The starting design was an 85-residue helical minibinder directed against a response regulator from a Chloroflexota bacterium, possibly a single domain of that protein.

Target sequence: MTSDEPEATTHNETNRQTILLVVDDDEDIGEFIAQALKDETPYQVLHVTDAARALETINSIKPSLFILDYSLPGIDGLKLADHLHLVEGLETIPIVMMSAVSPPAKEMRKRKITFLSKPFELNDLFATIEKLLAEQKK

Starting binder sequence: DEEELRRLLQELLNFALRALTYVRRLPPSSYDIDEIEEAVEKPFEEVEKEIEEDKEAEEEERERFRRRLRRQRRIFRRIMRKRRR

Structure prediction before any mutation:
């Protein structure tokens, strides 16, 4: 007797498994950017306004890419990036750092961080994200 | 068609983001917030009109762009209201 159980092999959740986490204490501009990403890309996008919420969020969600503001309350974005990369399973997750001021080149070389200078075009952000996600494959 | 509407929306959102970043970084005394808001609202109106006038687009497609435009316009307006405070 052959098994007649249908398989949902056409059910693909790959597009919904790609999660971008935006960490930006500017709730207004951060929301604008996050909504633009939600509308213009197939990715899931979450926005949090501080490092504590970001660290709490990764307890239950494994982002595929982080978008961090350099200027965060209580901790700069470089230190947050270091904390995120210490988490098991997130060590190589790409980080885009948004900043009006260029971090020292030494600090950027030391970390796997792509810098995006404010003000930036949304198309530059989209292109940077696509490049980093494509490079994330082995 | 869908590609043209997507292009128009992306150009609008880039312009809006530049305006929002500008008002965020500069002291309020260095810009006319009414002028900036009007400069961004006109393109919102123009893209909305393009969405409604696209006879080749299906209604479902127009509704998708309409929702995207409305969400971003609402966010933009809220931010501008907070800046006027």
């Amino acid at each position: 007797m052959t098994s007649d159980e249908p398989e949902a092999t056409t059910h693909n959740e790959t597009n919904r498994q790609t999660i971008l986490l935006v960490v930006d204490d500017d709730e207004d501009i951060g929301e604008f950017i996050a909504q633009a990403l939600k509308d213009e890309t197939p990715y899931q996008v979450l926005h949090v306004t501080d490092a504590a919420r970001a660290l709490e969020t990764i307890n239950s969600i494994k982002p595929s890419l982080f978008i961090l503001d350099y200027s965060l309350p209580g901790i700069d974005g470089l230190k947050l990036a270091d904390h995120l990369h210490l988490v098991e399973g997130l060590e190589t997750i790409p980080i885009v750092m948004m900043s009006a001021v260029s971090p020292p080149a030494k600090e950027m070389r030391k970390r796997k961080i792509t810098f995006l200078s404010k003000p930036f075009e949304l198309n530059d952000l989209f292109a940077t994200i696509e490049k980093l996600l494509a490079e994330q494959k082995k | 068609d869908e590609e043209e509407l997507r292009r128009l929306l992306q150009e609008l959102l880039n312009f809006a983001l530049r305006a929002l970043t500008y008002v965020r970084r500069l002291p309020p005394s260095s810009y006319d917030i009414d002028e900036i808001e009007e400069a961004v609202e006109k393109p919102f109106e123009e893209v909305e009109k393009e969405i409604e006038e696209d006879k080749e687009a299906e209604e479902e497609e127009r509704e998708r762009f309409r929702r995207r435009l409305r969400r971003q316009r609402r966010i933009f307006r809220r931010i501008m209201r907070k800046r006027r405070r």

All structures and changes in binding described here are computational predictions, not experimental observations.

The binder lay against the target with helices 1 and 3. On helix 1, L13, A16, L17 and L20 gathered around the target's F32, while N14, L17, R18 and T21 reached a target stretch running from P119 to L122. At either end of this patch, binder R6 and R24 formed salt bridges with target E40 and D26. Helix 3 followed an acidic target helix, setting R68, R71, R78 and K82 against the target's D39, E31, D28 and E27, with binder Q72 and I75 also touching F32.

## Variant 1: R68→I

In the R68→I variant, recognition of the target was predicted to be intact. The arginine, on binder helix 3, had rested against target D39 and hydrogen-bonded to its backbone. Isoleucine kept only the nonpolar contact, and binder Q72 gained a hydrogen bond to D39, which may have compensated. A few contacts elsewhere also lapsed. The starting sequence remained the working design.

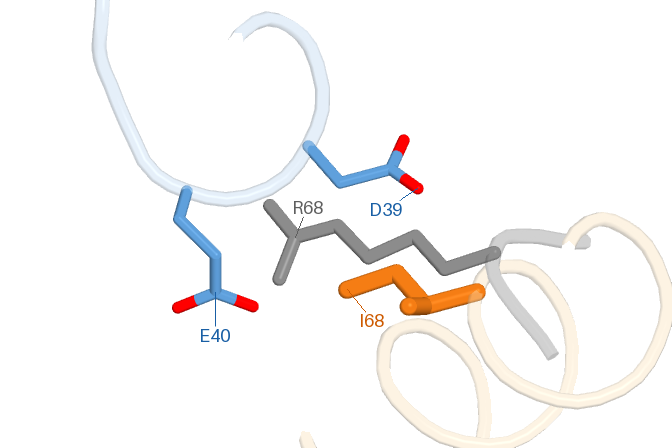
R68→I beside target D39 and E40, with the old side chain in gray, the new one in orange and target residues in blue. Only one of the repeated predictions is pictured each time, with dashes for its possible hydrogen bonds; some don't hold up in repeat predictions, and the text doesn't count them.

## Variant 2: R83→V

The R83→V mutation left the modelled interaction essentially undisturbed. Neither side chain made lasting contact with the target from this spot near the end of helix 3. Far away, binder R6 lost its bonds to target E40, at no evident cost. The mutation was not kept.

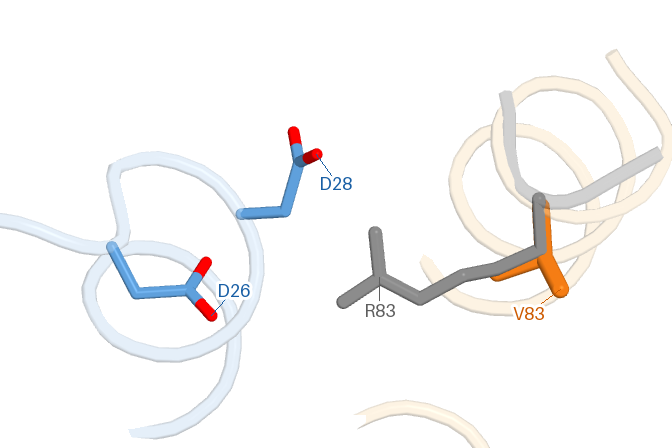
R83→V shown with target D26 and D28.

## Variant 3: R6→E and R24→N

Next came R6→E with R24→N, which together tended to leave predicted binding alone. At binder position 6, a salt bridge to target E40 gave way to two negative charges close together. At position 24, asparagine replaced the salt bridge to target D26 with a hydrogen bond and still touched I29. Binder L20 and R25 gained contacts with target I29 and A100, possibly offsetting the poorer charge pairing. Neither mutation was retained.

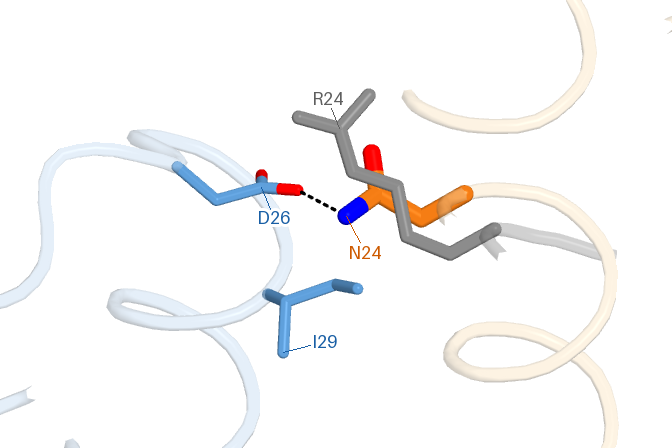
R24→N beside target D26 and I29.

## Variant 4: L17→V and Q72→S

With L17→V and Q72→S in place, the target was predicted to be engaged less well than by the working design. On helix 1, the shorter valine still met target F32 and L122 but no longer reached F120. On helix 3, serine touched F32 but lost glutamine's hydrogen bond to that residue's backbone and its contact with Q35. Shrinking two side chains around F32 probably loosened the fit, though the cost could not be assigned to either one. Both were dropped.

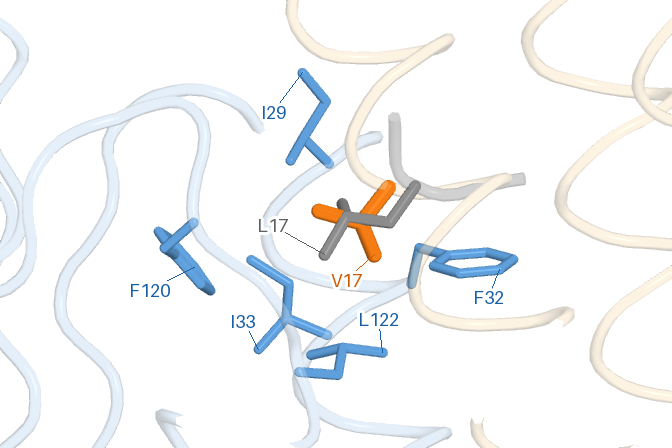
L17→V among target I29, F32, I33, F120 and L122.

## Variant 5: Q10→R and I79→V

Q10→R and I79→V gave a binder predicted to be on par with the working design. Glutamine 10 had only grazed the target, whereas arginine formed a salt bridge with E40, hydrogen-bonded to N123 and lay against F126. However, binder R6 lost its own bridge to E40, so one arginine may simply have displaced the other. Valine 79 touched target D28 as isoleucine had. The working design was unchanged.

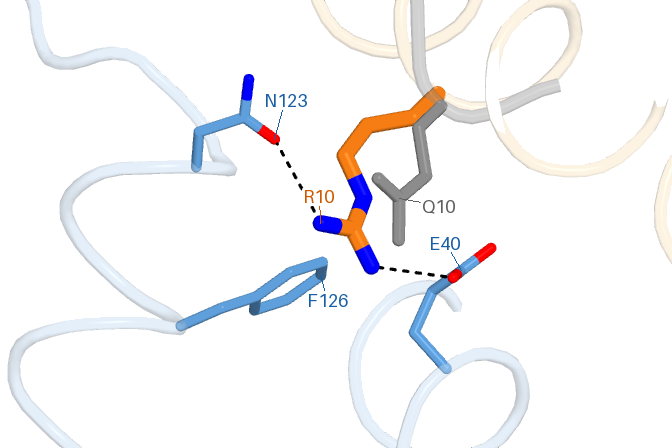
Q10→R beside target E40, N123 and F126.

## Variant 6: N14→S

Set against the working design, N14→S outperformed it in the prediction. Asparagine, on helix 1, had contacted target E121 and hydrogen-bonded to the backbone of L122. Serine kept both interactions and added a hydrogen bond to E121, suggesting that a small hydroxyl suited this spot better than an amide. Binder R83 also picked up a salt bridge with target D28. N14→S was carried into the working design.

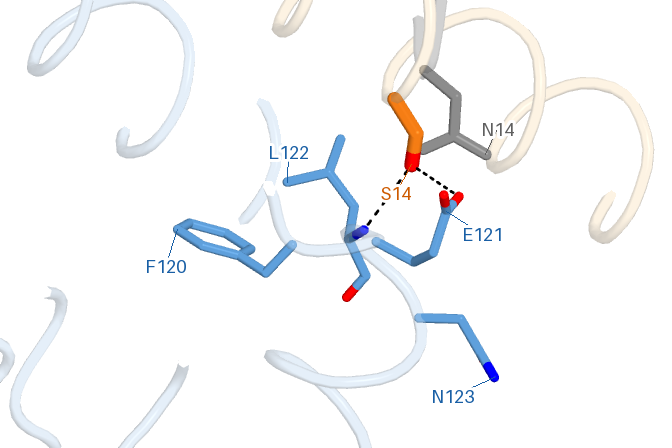
N14→S beside target F120, E121, L122 and N123.

## Variant 7: R68→I

When R68→I was made on the S14 background, predicted recognition of the target was again preserved. Isoleucine stayed against target D39 without arginine's backbone hydrogen bond, and binder Q72 lost its bond to the backbone of target F32. The two trials together suggested that position 68 did not need a positive charge. The mutation was not adopted.

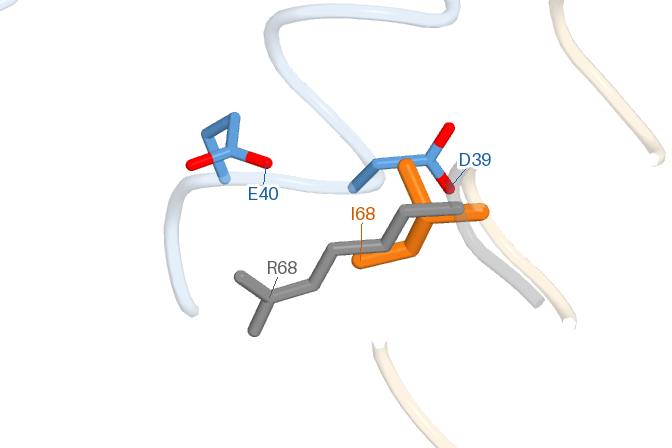
R68→I on the S14 background, with target D39 and E40.

## Variant 8: E2→D and I75→P

E2→D and I75→P together severely undermined the predicted interaction. Binder E2 had made no stable target contact, but I75 had sat against target E31, F32 and Q35. The variant could not be placed reliably on the target, so its contacts were unknown. Proline lacks the backbone NH that a helix needs, making disruption of helix 3 the likelier cause, although it was not tested alone. Both mutations were discarded.

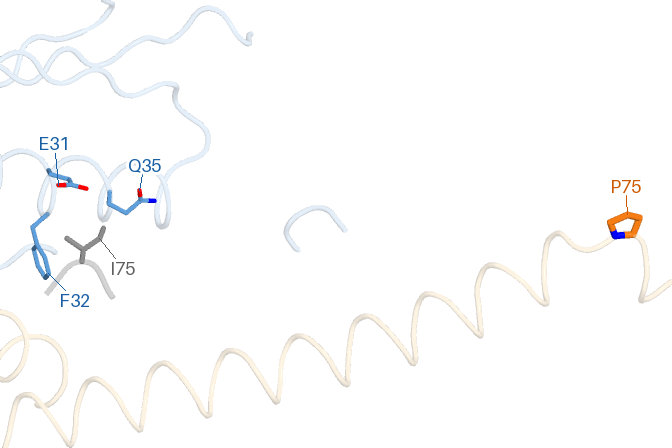
I75→P with target E31, F32 and Q35, the variant overlaid on the earlier design's pose.

## Variant 9: L20→F and R71→N

The next pair, L20→F and R71→N, worsened predicted binding sharply. Phenylalanine met the same target residues as leucine, I29 and F32. Asparagine 71 still touched target Q35 but lost the salt bridge to D39, and binder R24 came near the like-charged target K118. The lost bridge or an awkward fit of the rigid ring could have been responsible, and this variant did not separate them. Neither mutation was kept.

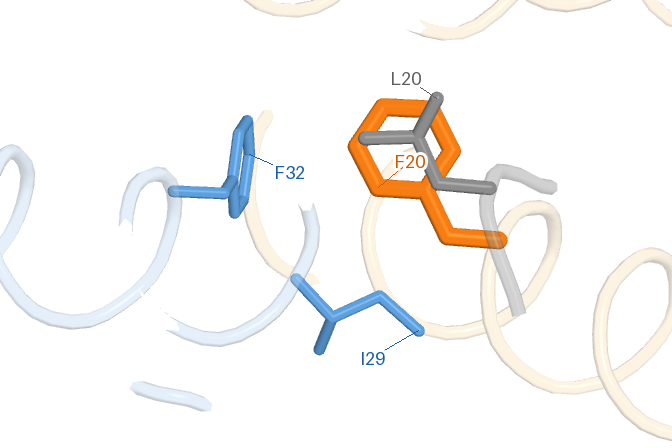
L20→F beside target I29 and F32.

## Variant 10: K82→I

With K82→I in place, the binder was expected to engage the target less well than the working design did. Lysine, near the end of helix 3, had lain along target D28 and formed a salt bridge with it. Isoleucine hardly reached D28, and a branched hydrocarbon has little to offer a carboxylate. Lysine was retained.

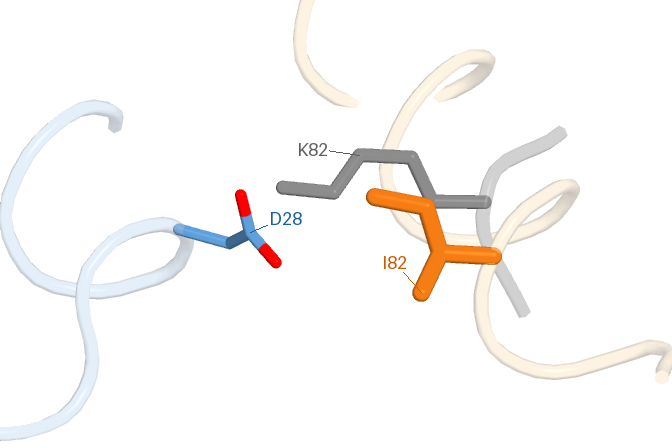
K82→I beside target D28.

## Variant 11: Q10→K and L13→I

Q10→K with L13→I made for a poorer predicted binder than the working design. Lysine touched target F126 as glutamine had, and isoleucine kept target F32 while adding L122. Elsewhere, binder S14 shifted its packing from target E121 to L122, and binder R83 lost its bridge to D28. The contacts did not clearly explain the decline, though isoleucine's branching near the backbone may have shifted helix 1. The pair was dropped.

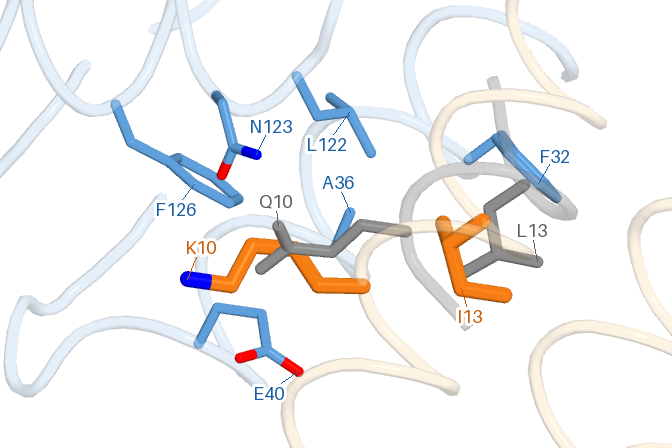
Q10→K and L13→I with target F32, A36, E40, L122, N123 and F126.

## Variant 12: K82→Q

Measured against the working design in the model, K82→Q underperformed it. Glutamine made only glancing contact with target D28, and the salt bridges to that residue from both binder positions 82 and 83 disappeared. Since a polar and a nonpolar replacement had each fared worse, lysine's charge and reach appeared to be what mattered. K82 stayed.

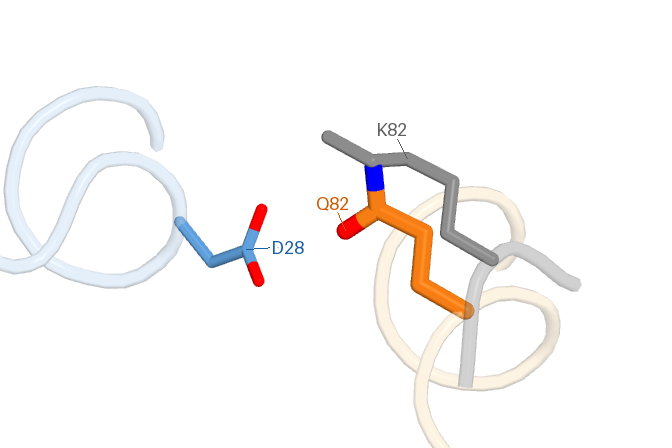
K82→Q beside target D28.

## Variant 13: T21→W

In the T21→W variant, predicted recognition of the target was better. In the working design, this helix 1 threonine had only brushed target I29. Tryptophan spread across I29, K118, P119 and F120, and binder R18 gained a contact with P119. The broad indole ring probably covered surface that threonine had left open, outweighing the loss of binder L17's contact with F120 and R83's bridge to D28. T21→W joined the working design.

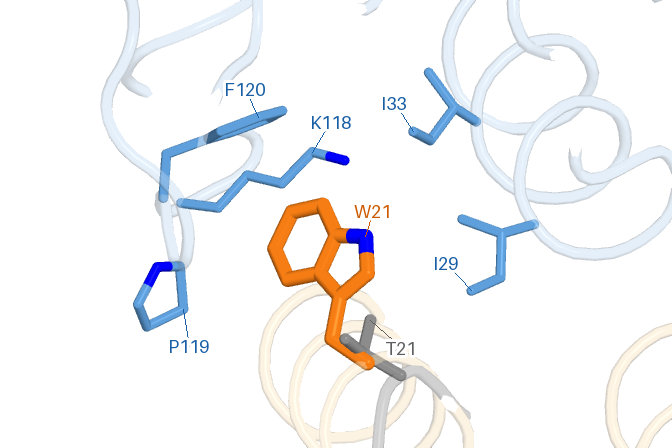
T21→W among target I29, I33, K118, P119 and F120.

## Variant 14: L20→M and I79→V

L20→M and I79→V together reinforced the modelled interaction. Both positions kept their target partners, I29 and F32 for methionine and D28 for valine. Binder R68 exchanged its backbone hydrogen bond to target D39 for a salt bridge, and binder I75 moved from target Q35 to D28. Flexible methionine may have fitted better beside the new tryptophan, or the smaller valine may have let helix 3 settle, but neither was tested alone. Both were carried forward.

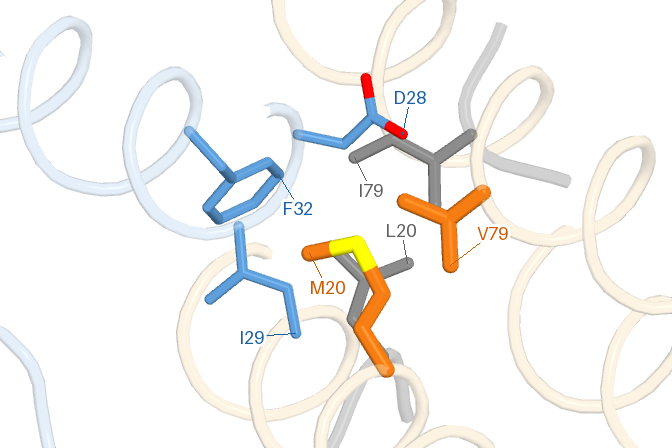
L20→M and I79→V with target D28, I29 and F32.

## Variant 15: R6→H and Q72→H

Then came R6→H with Q72→H, which tended to leave computed binding where it was. Histidine 6 stayed against target E40, with a hydrogen bond in place of the salt bridge. Histidine 72 preserved glutamine's contacts with target F32 and Q35, and also touched A36 and bonded to its backbone. Meanwhile, binder R24 and K82 lost their packing against target I29 and D28. The working design stood.

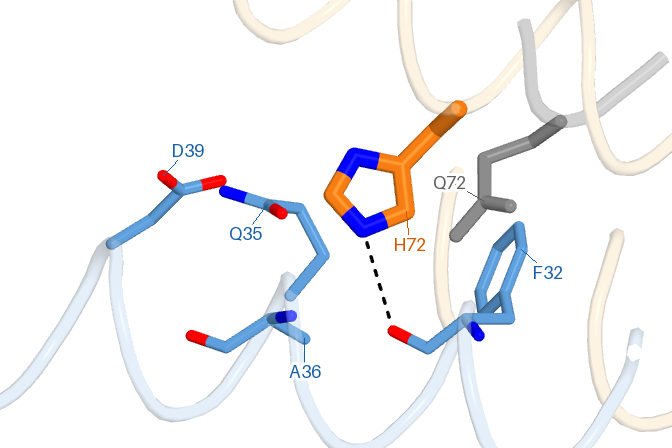
Q72→H with target F32, Q35, A36 and D39.

## Variant 16: E60→R

With E60→R in place, the target was predicted to be engaged far worse than by the working design. The glutamate, on helix 3, had made no persistent target contact, and the variant had no dependable docking position, so contacts could not explain the result. Reversing a charge in an already arginine-rich helix may have disturbed the binder's own structure. The mutation was discarded.

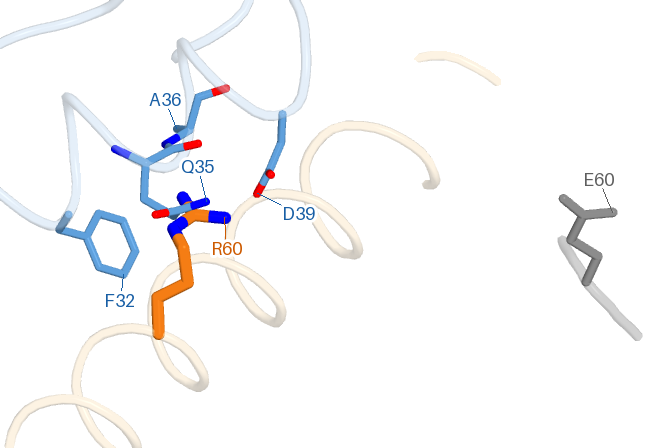
E60→R with target F32, Q35, A36 and D39, the variant overlaid on the earlier design's pose.

## Variant 17: Q72→H

Q72→H alone gave a binder likely, by prediction, to be level with the working design. Histidine again kept the hydrogen bond to the backbone of target F32 and the contact with Q35, and extended to A36. Binder K82 gained a salt bridge with target E27. The extra contacts brought no clear benefit, suggesting that glutamine already served this site adequately, and it was kept.

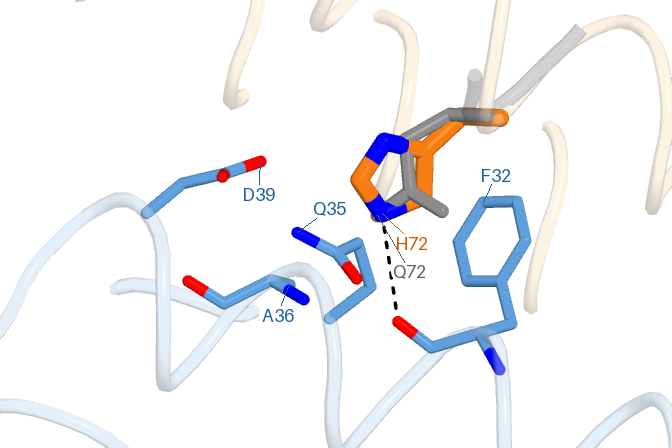
Q72→H as a single mutation, with target F32, Q35, A36 and D39.

## Variant 18: Q10→M

Compared with the working design, Q10→M matched it in predicted binding. Binder Q10 had by now been hydrogen-bonding to target N123 and resting against N123 and F126. Methionine gave up the bond but kept the packing and also touched target E40, apparently an even trade. It was not adopted.

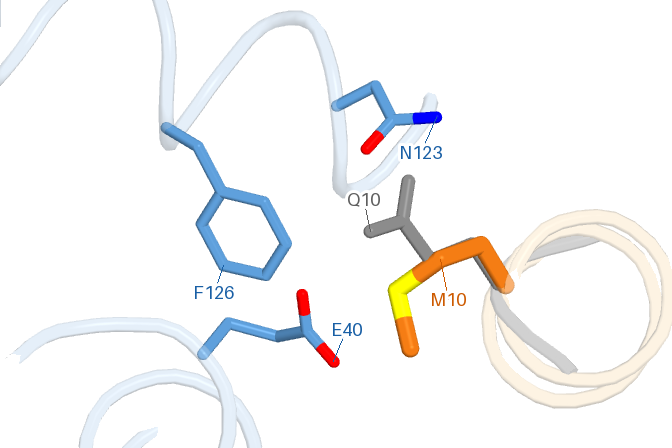
Q10→M beside target E40, N123 and F126.

## Variant 19: R6→H

In the R6→H variant, modelled recognition of the target held steady. Histidine again replaced the salt bridge to target E40 with a hydrogen bond while staying in contact, and binder R24 gained a bridge to target D24. A positive charge at position 6 seemed dispensable. The working design was left as it was.

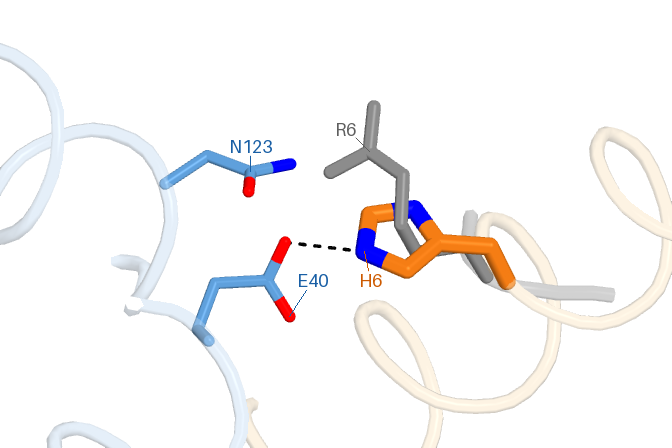
R6→H beside target E40 and N123.

## The final design

The best design overall was variant 14, carrying N14→S, L20→M, T21→W and I79→V. It was predicted to bind far better than the starting design, with a confidently modelled interface.

Final binder sequence: DEEELRRLLQELLSFALRAMWYVRRLPPSSYDIDEIEEAVEKPFEEVEKEIEEDKEAEEEERERFRRRLRRQRRIFRRVMRKRRR

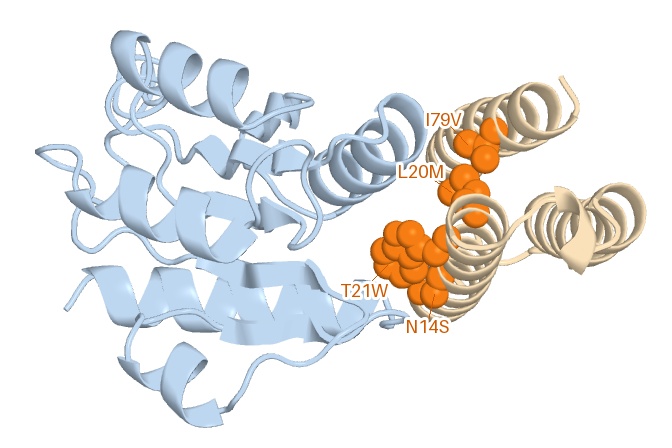
The whole final complex, with the target in pale blue, the binder in pale orange and side chains that differ from the start as orange spheres.

## What this target wants from a binder

The predictions favored a close nonpolar fit around target F32 and I29, supplied by binder L13, A16, L17, M20 and I75, with glutamine or histidine at 72 bonding to the F32 backbone. Two single mutations improved predicted binding along the target's K118 to L122 stretch: a large aromatic at binder position 21 and a small hydroxyl at 14.

Along the acidic target helix, the predictions favored lysine at binder position 82, facing D28. Binder R71 and R78 also paired with target acids, though neither was tested alone. Positions 6, 10, 68 and 83 accepted some substitutions without clear gain, so extra contacts did not guarantee improvement.

The predictions argued against neutralizing K82 and against reversing the charge of binder E60, even though it made no stable target contact. On the less direct evidence of paired mutations, they also disfavored proline within helix 3, shortening L17 and Q72 together, and combining L20→F with R71→N or Q10→K with L13→I.